# Side-chain swaps in a minibinder against a Flavobacterium 2'-5' RNA ligase

Target, the 2'-5' RNA ligase (possibly one domain of it): MAKYSVVFHPSETVLEAVKLLKEQLSAKIGWFPSKNSLAHVTICEFDCEDITYEIIKSRIAEYCRYQIPFPVTFNDFGNYTNGAFFIAPTIESKLKMENVMREIPKQIPFSVNHKSVDPHISIGRQLNKEQLQIAYSLFQSVALNFICNGITLRIFNTIRKQYDILETIPFLSETKPEKEQWTLF

Starting minibinder, 93 residues: HPLTLEELLEKLEAIAKDPDLTEEFNDLRRQFFDAIEAQGGTVFIEASDDGPDEAEYDNYDVDFGGQTFTLRKRAGESPYPLYLFLRNIVESQ

Computed backbone of the complex, before any changes:
């Protein structure tokens, strides 16, 4: 039994940009729980045995064969009442990402532990009201762009208590075979 | 003048068993990890999720003094196990 995470993994350029935003925030408010984590967009999280994981990976890979890479833009800030502060996608990018985020959990033959409903890139966690106000004052605008070109699978490391990257399954842009449909006249 | 790790541990101990002082505990935790990083340590925390609901677990991974310390802490539970974890980091030096 292991714990797995499914994410969109941003480009190296976006990883560095988010790291800089986190450093700027921590210079104003000090350390916060997500300060040192790498940027990602969570799709879902689940637990399963190794044999079941291989089946799920194969089903995700089959889905990814027929997906076309798509550009996304993250251009706004948001927060949740739990103290999360994050970068949000444009409406157009959100719709494209949500389509994938709805389809990936369907490849998993059981209820997932978590399914993300709102694509976002986290900056801060557990921020209080004053810290959130500082964050909004510090960051007036953002424009991060990357290509969603695959799905990254992560496994929870029980020793380090962190998710490690296992692999990225690429979107291959293959043409899906049409199913033959028989019609009676 | 920033507090030392030992001074921060004393303040954390005083409030670690009081669930009504969670915000004060989190502020002292912030100062503790600022001090760890100022002394060349590395602090990582992986949550199970950072969506609109609170994360179920915080998974701490701290490198300090050439050692690695890990803790899995359920969100919303007593901060006392986290205080013990922080104390162990300092006492291992």
């Amino acid at each position: 039994m292991a714990k797995y995470s499914v994410v969109f993994h941003p480009s190296e350029t976006v990883l560095e940009a988010v790291k800089l935003l986190k450093e700027q925030l921590s210079a104003k408010i000090g350390w916060f729980p997500s300060k040192n984590s790498l940027a990602h967009v969570t799709i879902c999280e689940f637990d399963c045995e190794d044999i079941t994981y291989e089946i799920i990976k194969s089903r995700i890979a089959e889905y990814c064969r027929y997906q076309i890479p798509f550009p996304v833009t993250f251009n706004d800030f948001g927060n949740y009442t739990n103290g999360a502060f994050f970068i949000a996608p444009t409406i157009e990018s959100k719709l494209k990402m949500e389509n994938v985020m709805r389809e990936i959990p369907k490849q998993i033959p059981f209820s997932v532990n978590h399914k993300s409903v709102d694509p976002h890139i986290s900056i801060g966690r557990q921020l209080n009201k004053e810290q959130l106000q500082i964050a909004y004052s510090l960051f007036q605008s953002v424009a991060l762009n990357f290509i969603c070109n695959g799905i990254t699978l992560r496994i929870f490391n029980t020793i380090r208590k962190q998710y490690d990257i296992l692999e990225t399954i690429p979107f291959l842009s293959e043409t899906k075979p049409e199913k033959e449909q028989w019609t009676l006249f | 003048h920033p507090l030392t790790l030992e001074e921060l541990l004393e303040k954390l101990e005083a409030i670690a068993k009081d669930p009504d002082l969670t915000e004060e505990f989190n502020d002292l935790r912030r100062q503790f990890f600022d001090a760890i990083e100022a002394q060349g340590g590395t602090v990582f925390i992986e949550a199970s999720d950072d969506g609109p609901d609170e994360a179920e677990y915080d998974n701490y991974d701290v490198d300090f003094g050439g050692q690695t310390f890990t803790l899995r802490k359920r969100a919303g539970e007593s901060p006392y196990p986290l205080y013990l974890f922080l104390r162990n980091i300092v006492e291992s030096q």

On the target, the site includes a loop from G30 to S37, where W31 meets the binder's second helix and first strand. A binder loop reaches toward the target's Y80, N82, H114 and H120, while the second and third binder strands face target F156, R160 and K161. The site is rich in basic residues, including K35 and R125, and the binder presents many acidic ones.

All structures and binding effects described here are computed predictions, not laboratory measurements. Each variant makes one swap in the parent sequence, meaning the best design so far, and is compared with it.

## The binder loop and the surface around target W31

D49N, in the binder loop, improves predicted binding. The aspartate rests against target H114 and hydrogen-bonds to it; the neutral asparagine stays in contact without that bond. Next door, binder D50 gains hydrogen bonds to target T42 and, through its backbone, H120. Removing one of two adjacent negative charges may help the loop settle. N49 joins the parent sequence.

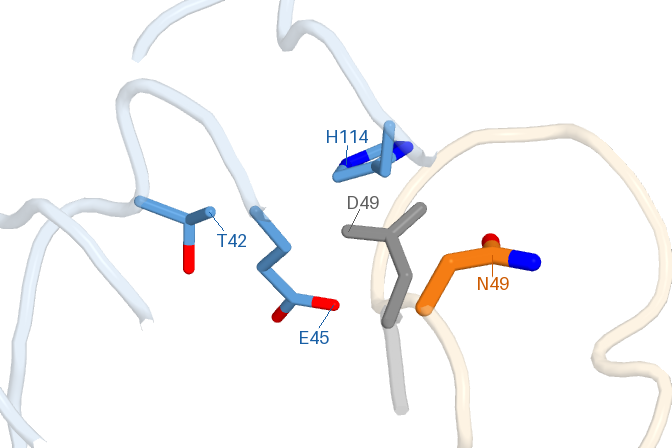
D49N beside target T42, E45 and H114, with the old side chain in gray, the new one in orange and target residues in blue. Each close-up shows one of several predicted models, with close polar atoms joined by dashes; the description keeps to bonds found in a majority of the models.

E37D, in helix 2, is expected to reduce affinity sharply. The glutamate forms a salt bridge with target K35 and a hydrogen bond with N36, whereas the variant has no reliable bound arrangement. Aspartate keeps the charge but is one methylene shorter, so reach probably matters here.

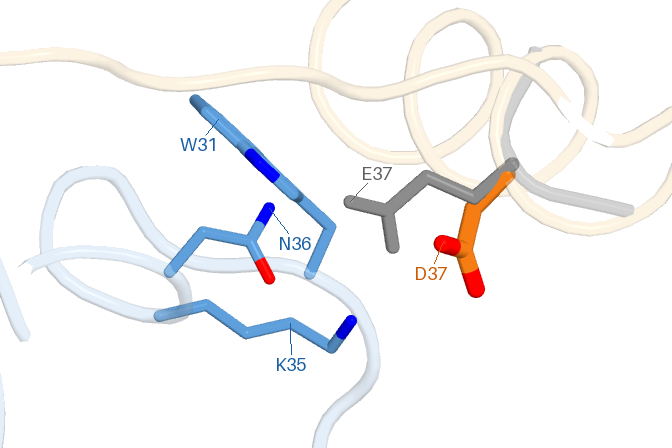
E37D overlaid on the parent's pose, with target W31, K35 and N36.

With I45Q, in strand 1, predicted binding is essentially unchanged. Glutamine lies against target W31 and P33 as isoleucine does, and adds a hydrogen bond to R125 and a backbone-to-backbone one with S34. Elsewhere, some contacts form and others disappear, notably around target W31. The gains and losses may cancel, and the parent keeps I45.

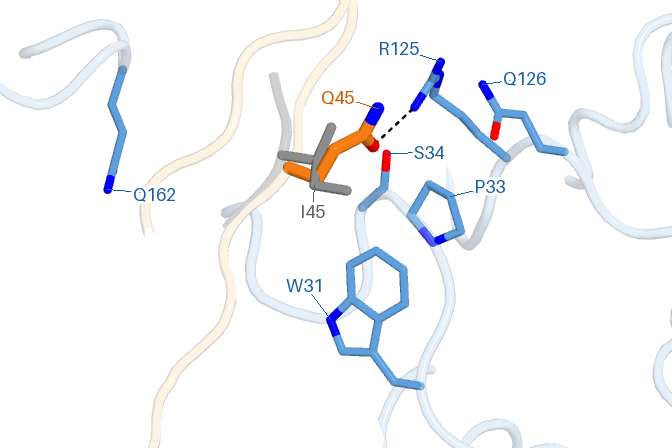
I45Q among target W31, P33, S34, R125, Q126 and Q162.

The helix 2 variant F33I is predicted to bind far more weakly. Phenylalanine sits against the indole of target W31, and with isoleucine the binder cannot be placed with confidence. Hydrophobicity alone seems insufficient: a smaller, branched side chain probably cannot replace the broad contact of an aromatic ring.

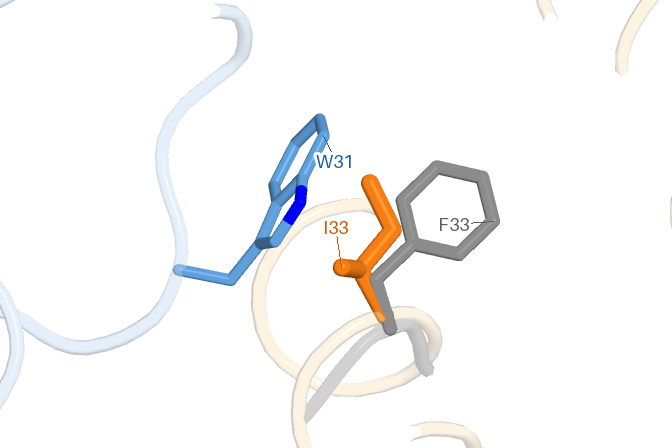
F33I superimposed on the parent's pose, next to target W31.

Back in the loop, D50L is far inferior by the score. In the parent, D50 hydrogen-bonds to target T42 and uses its backbone to bond with H120. The variant yields no dependable complex. Leucine's side chain cannot hydrogen-bond, which likely makes it a poor match for this polar, histidine-rich patch.

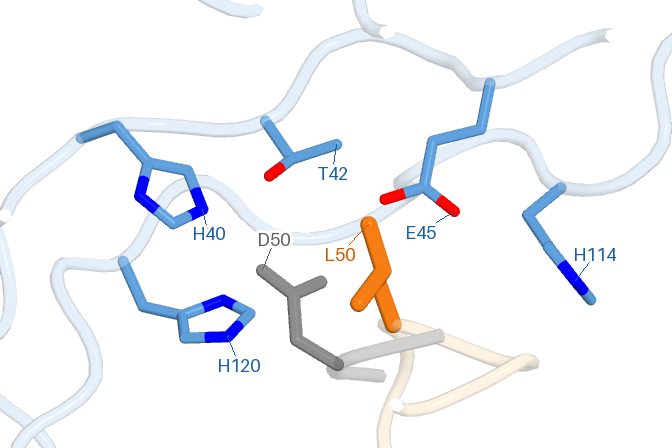
D50L with target H40, T42, E45, H114 and H120.

R29M, in helix 2, greatly reduces predicted binding. Arginine both leans on target W31 and donates a hydrogen bond to Q126. Methionine is also long and flexible, but leaves the binding mode uncertain. The missing guanidinium group, able both to donate hydrogen bonds and to interact with aromatic rings, is a plausible cause.

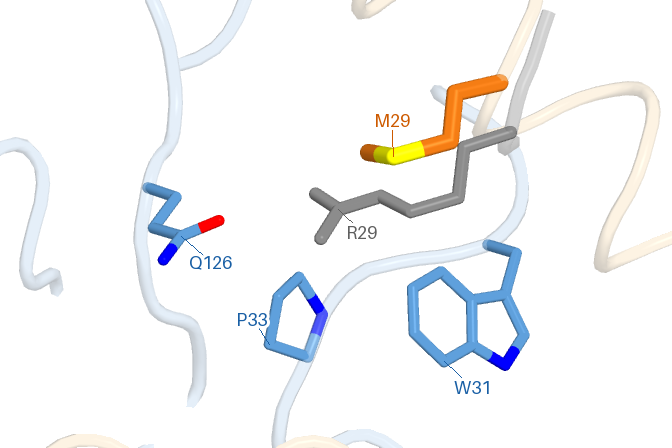
R29M near target W31, P33 and Q126.

## The binder's strands and the adjoining loop

T70R, in strand 3, is expected to lower affinity by a wide margin. The compact threonine fits against target R160 and K161; with arginine, no convincing placement emerges. A long, positive side chain beside two basic residues could bring both crowding and repulsion.

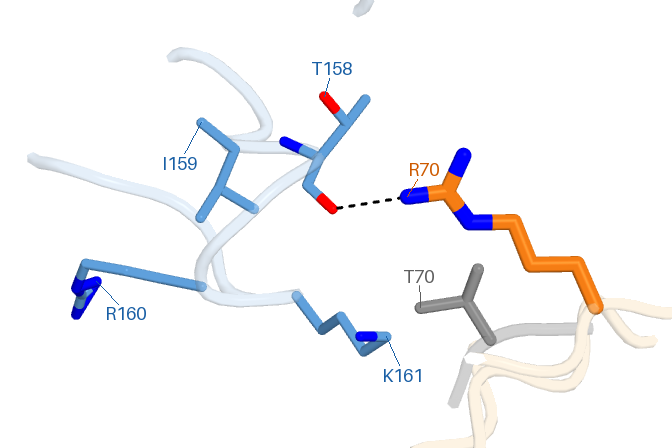
T70R alongside target T158, I159, R160 and K161.

Predicted binding falls steeply with the loop swap P52L. Proline contacts the ring of target Y80, and its backbone hydrogen-bonds to N82. The leucine variant has no trustworthy pose from which to read contacts, but its larger side chain may be hard to accommodate in this loop.

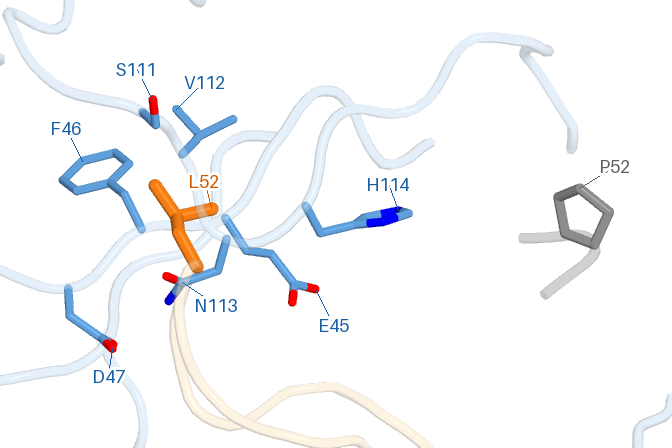
P52L laid onto the parent's pose, with target E45, F46, D47 and S111 through H114.

N59V, in strand 2, is much inferior to the parent by the score. Asparagine nestles against target F156 and K161, and valine leaves the docking unresolved. The parent shows no hydrogen bond here to lose, so the contacts do not readily explain the result. Valine's branching close to the backbone may simply fit badly.

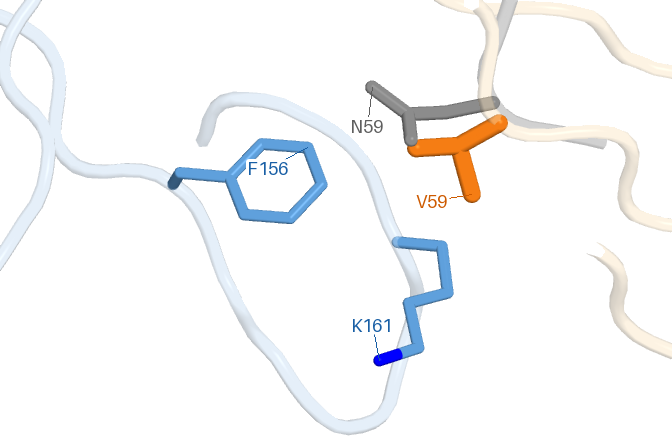
N59V beside target F156 and K161.

I45E, in strand 1, is expected to enhance affinity. Glutamate preserves isoleucine's contacts with target W31 and P33, and adds a hydrogen bond to the S34 backbone and a salt bridge with R125. Binder E37 and V43 gain contacts with target W31 while binder R29 loses its own, and binder D50 adds a hydrogen bond to target H120.

Glutamine produces much the same rearrangement without a net benefit, which suggests that the negative charge facing target R125 makes the difference. Binder E45 is carried forward with N49.

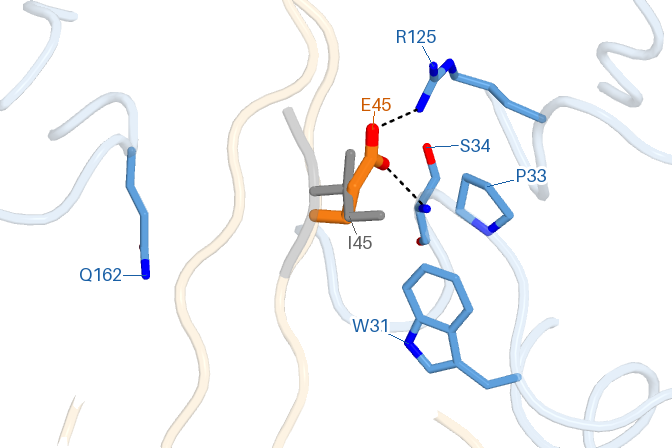
I45E among target W31, P33, S34, R125 and Q162.

## Helix 2 and the loop near target N82

The helix 2 variant D34T is predicted to bind more tightly. Both side chains touch target G30 and hydrogen-bond to the backbone of W31, so the local contacts do not account for the gain. A salt bridge appears elsewhere, between binder D63 and target R160, though its link to the swap is unclear. The parent sequence takes on T34.

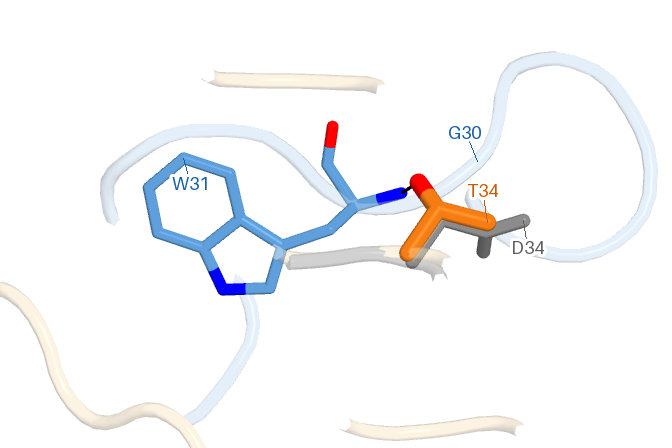
D34T next to target G30 and W31.

In the loop, D53E leaves predicted binding about where it was. The aspartate bonds to target N82 through its backbone, while the glutamate only grazes that residue. This suggests that the bond contributes little and that either acid is tolerated. D53 stays.

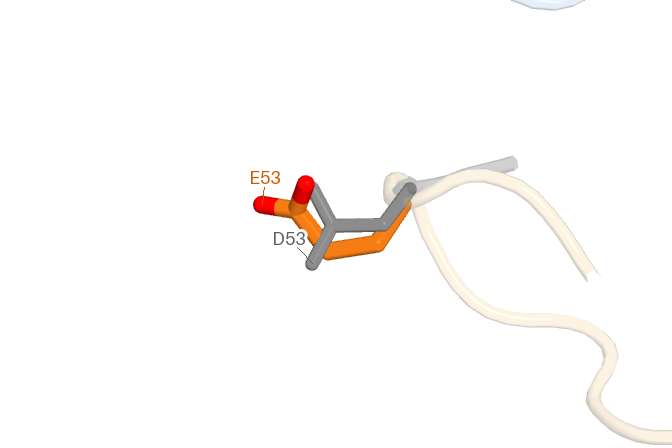
D53E, with no target residue near enough to be drawn.

R30N, in helix 2, is superior by the score. Arginine and asparagine both lie against target W31, so the contacts offer no clear explanation. Shedding a flexible, positive side chain may help against a basic site. N30 enters the parent sequence.

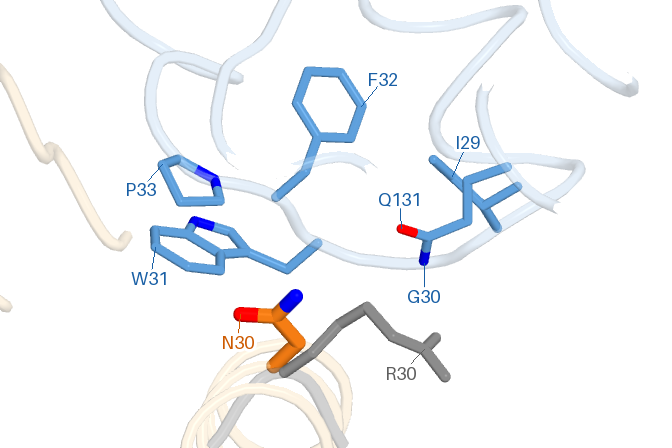
R30N with target I29, G30, W31, F32, P33 and Q131.

For the loop swap P52G, expected affinity is roughly unchanged. Glycine gives up proline's contacts with target Y80 and N82 and makes no lasting ones of its own. Binder N49 gains a backbone hydrogen bond to target E45, while binder D50 loses its backbone bond to target H120. Proline thus appears dispensable in this parent, and leucine's problem is more likely its bulk than the loss of the ring. P52 is retained.

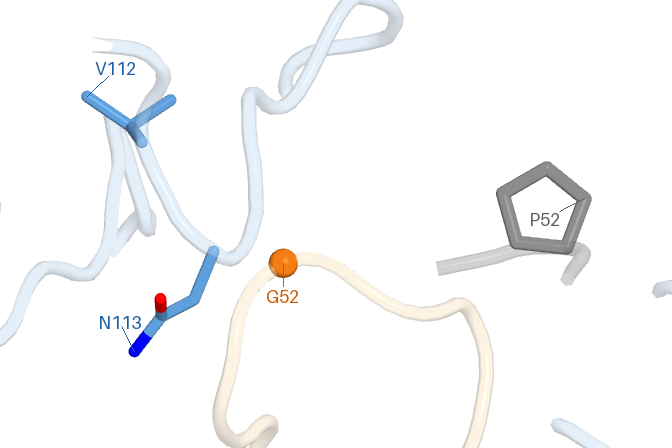
P52G with the parent binder laid onto the variant's pose, near target V112 and N113.

D27G, in helix 2, is about level with the parent by the score. Neither residue holds a consistent contact with the target, which may explain the indifference. Elsewhere, binder N49 gains a hydrogen bond to target H114, and binder D63 loses its salt bridge with target R160. The swap is not kept.

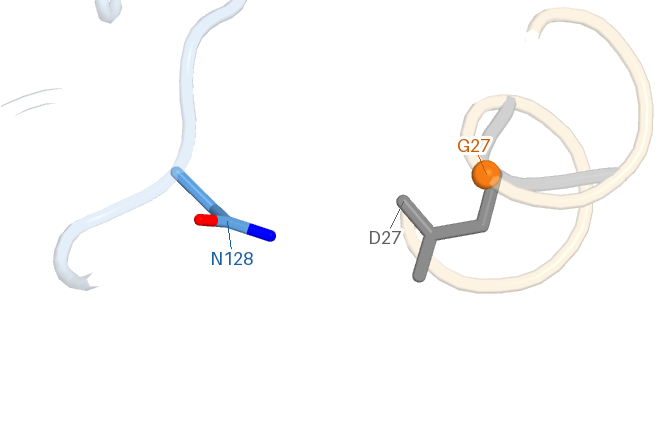
D27G near target N128.

## The interface as a whole

The best design combines D49N, I45E, D34T and R30N. It has a confidently modelled interface and is predicted to bind far more tightly than the start.

Final sequence: HPLTLEELLEKLEAIAKDPDLTEEFNDLRNQFFTAIEAQGGTVFEEASNDGPDEAEYDNYDVDFGGQTFTLRKRAGESPYPLYLFLRNIVESQ

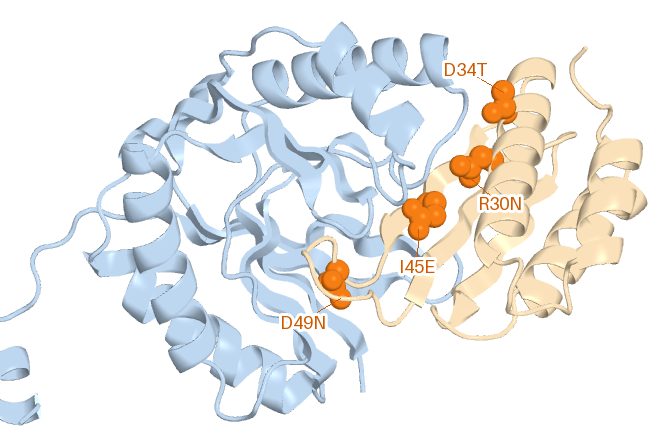
The final complex, with the target in pale blue, the binder in pale orange and side chains that differ from the start as orange spheres.

The predictions favor a binder that surrounds target W31 and pairs acids with the nearby basic residues. On helix 2, that means an aromatic ring at 33, arginine at 29 to bond with target Q126, and a glutamate at 37 long enough to reach target K35. Small, neutral polar residues are preferred at 30 and 34. At binder position 45, glutamate does best of the residues tried, combining contact with target W31 and P33 with a salt bridge to R125.

In the binder loop, the predictions favor asparagine at 49 and aspartate at 50, facing the target's histidines, with proline or glycine at 52. Against target F156, R160 and K161, they favor the compact, polar N59 and T70. Binder positions 27 and 53 tolerate the swaps tried. The changes to avoid are shortening E37, removing the ring at 33, putting a long positive side chain at 70, and introducing hydrophobic replacements like those tried at 29, 50, 52 and 59.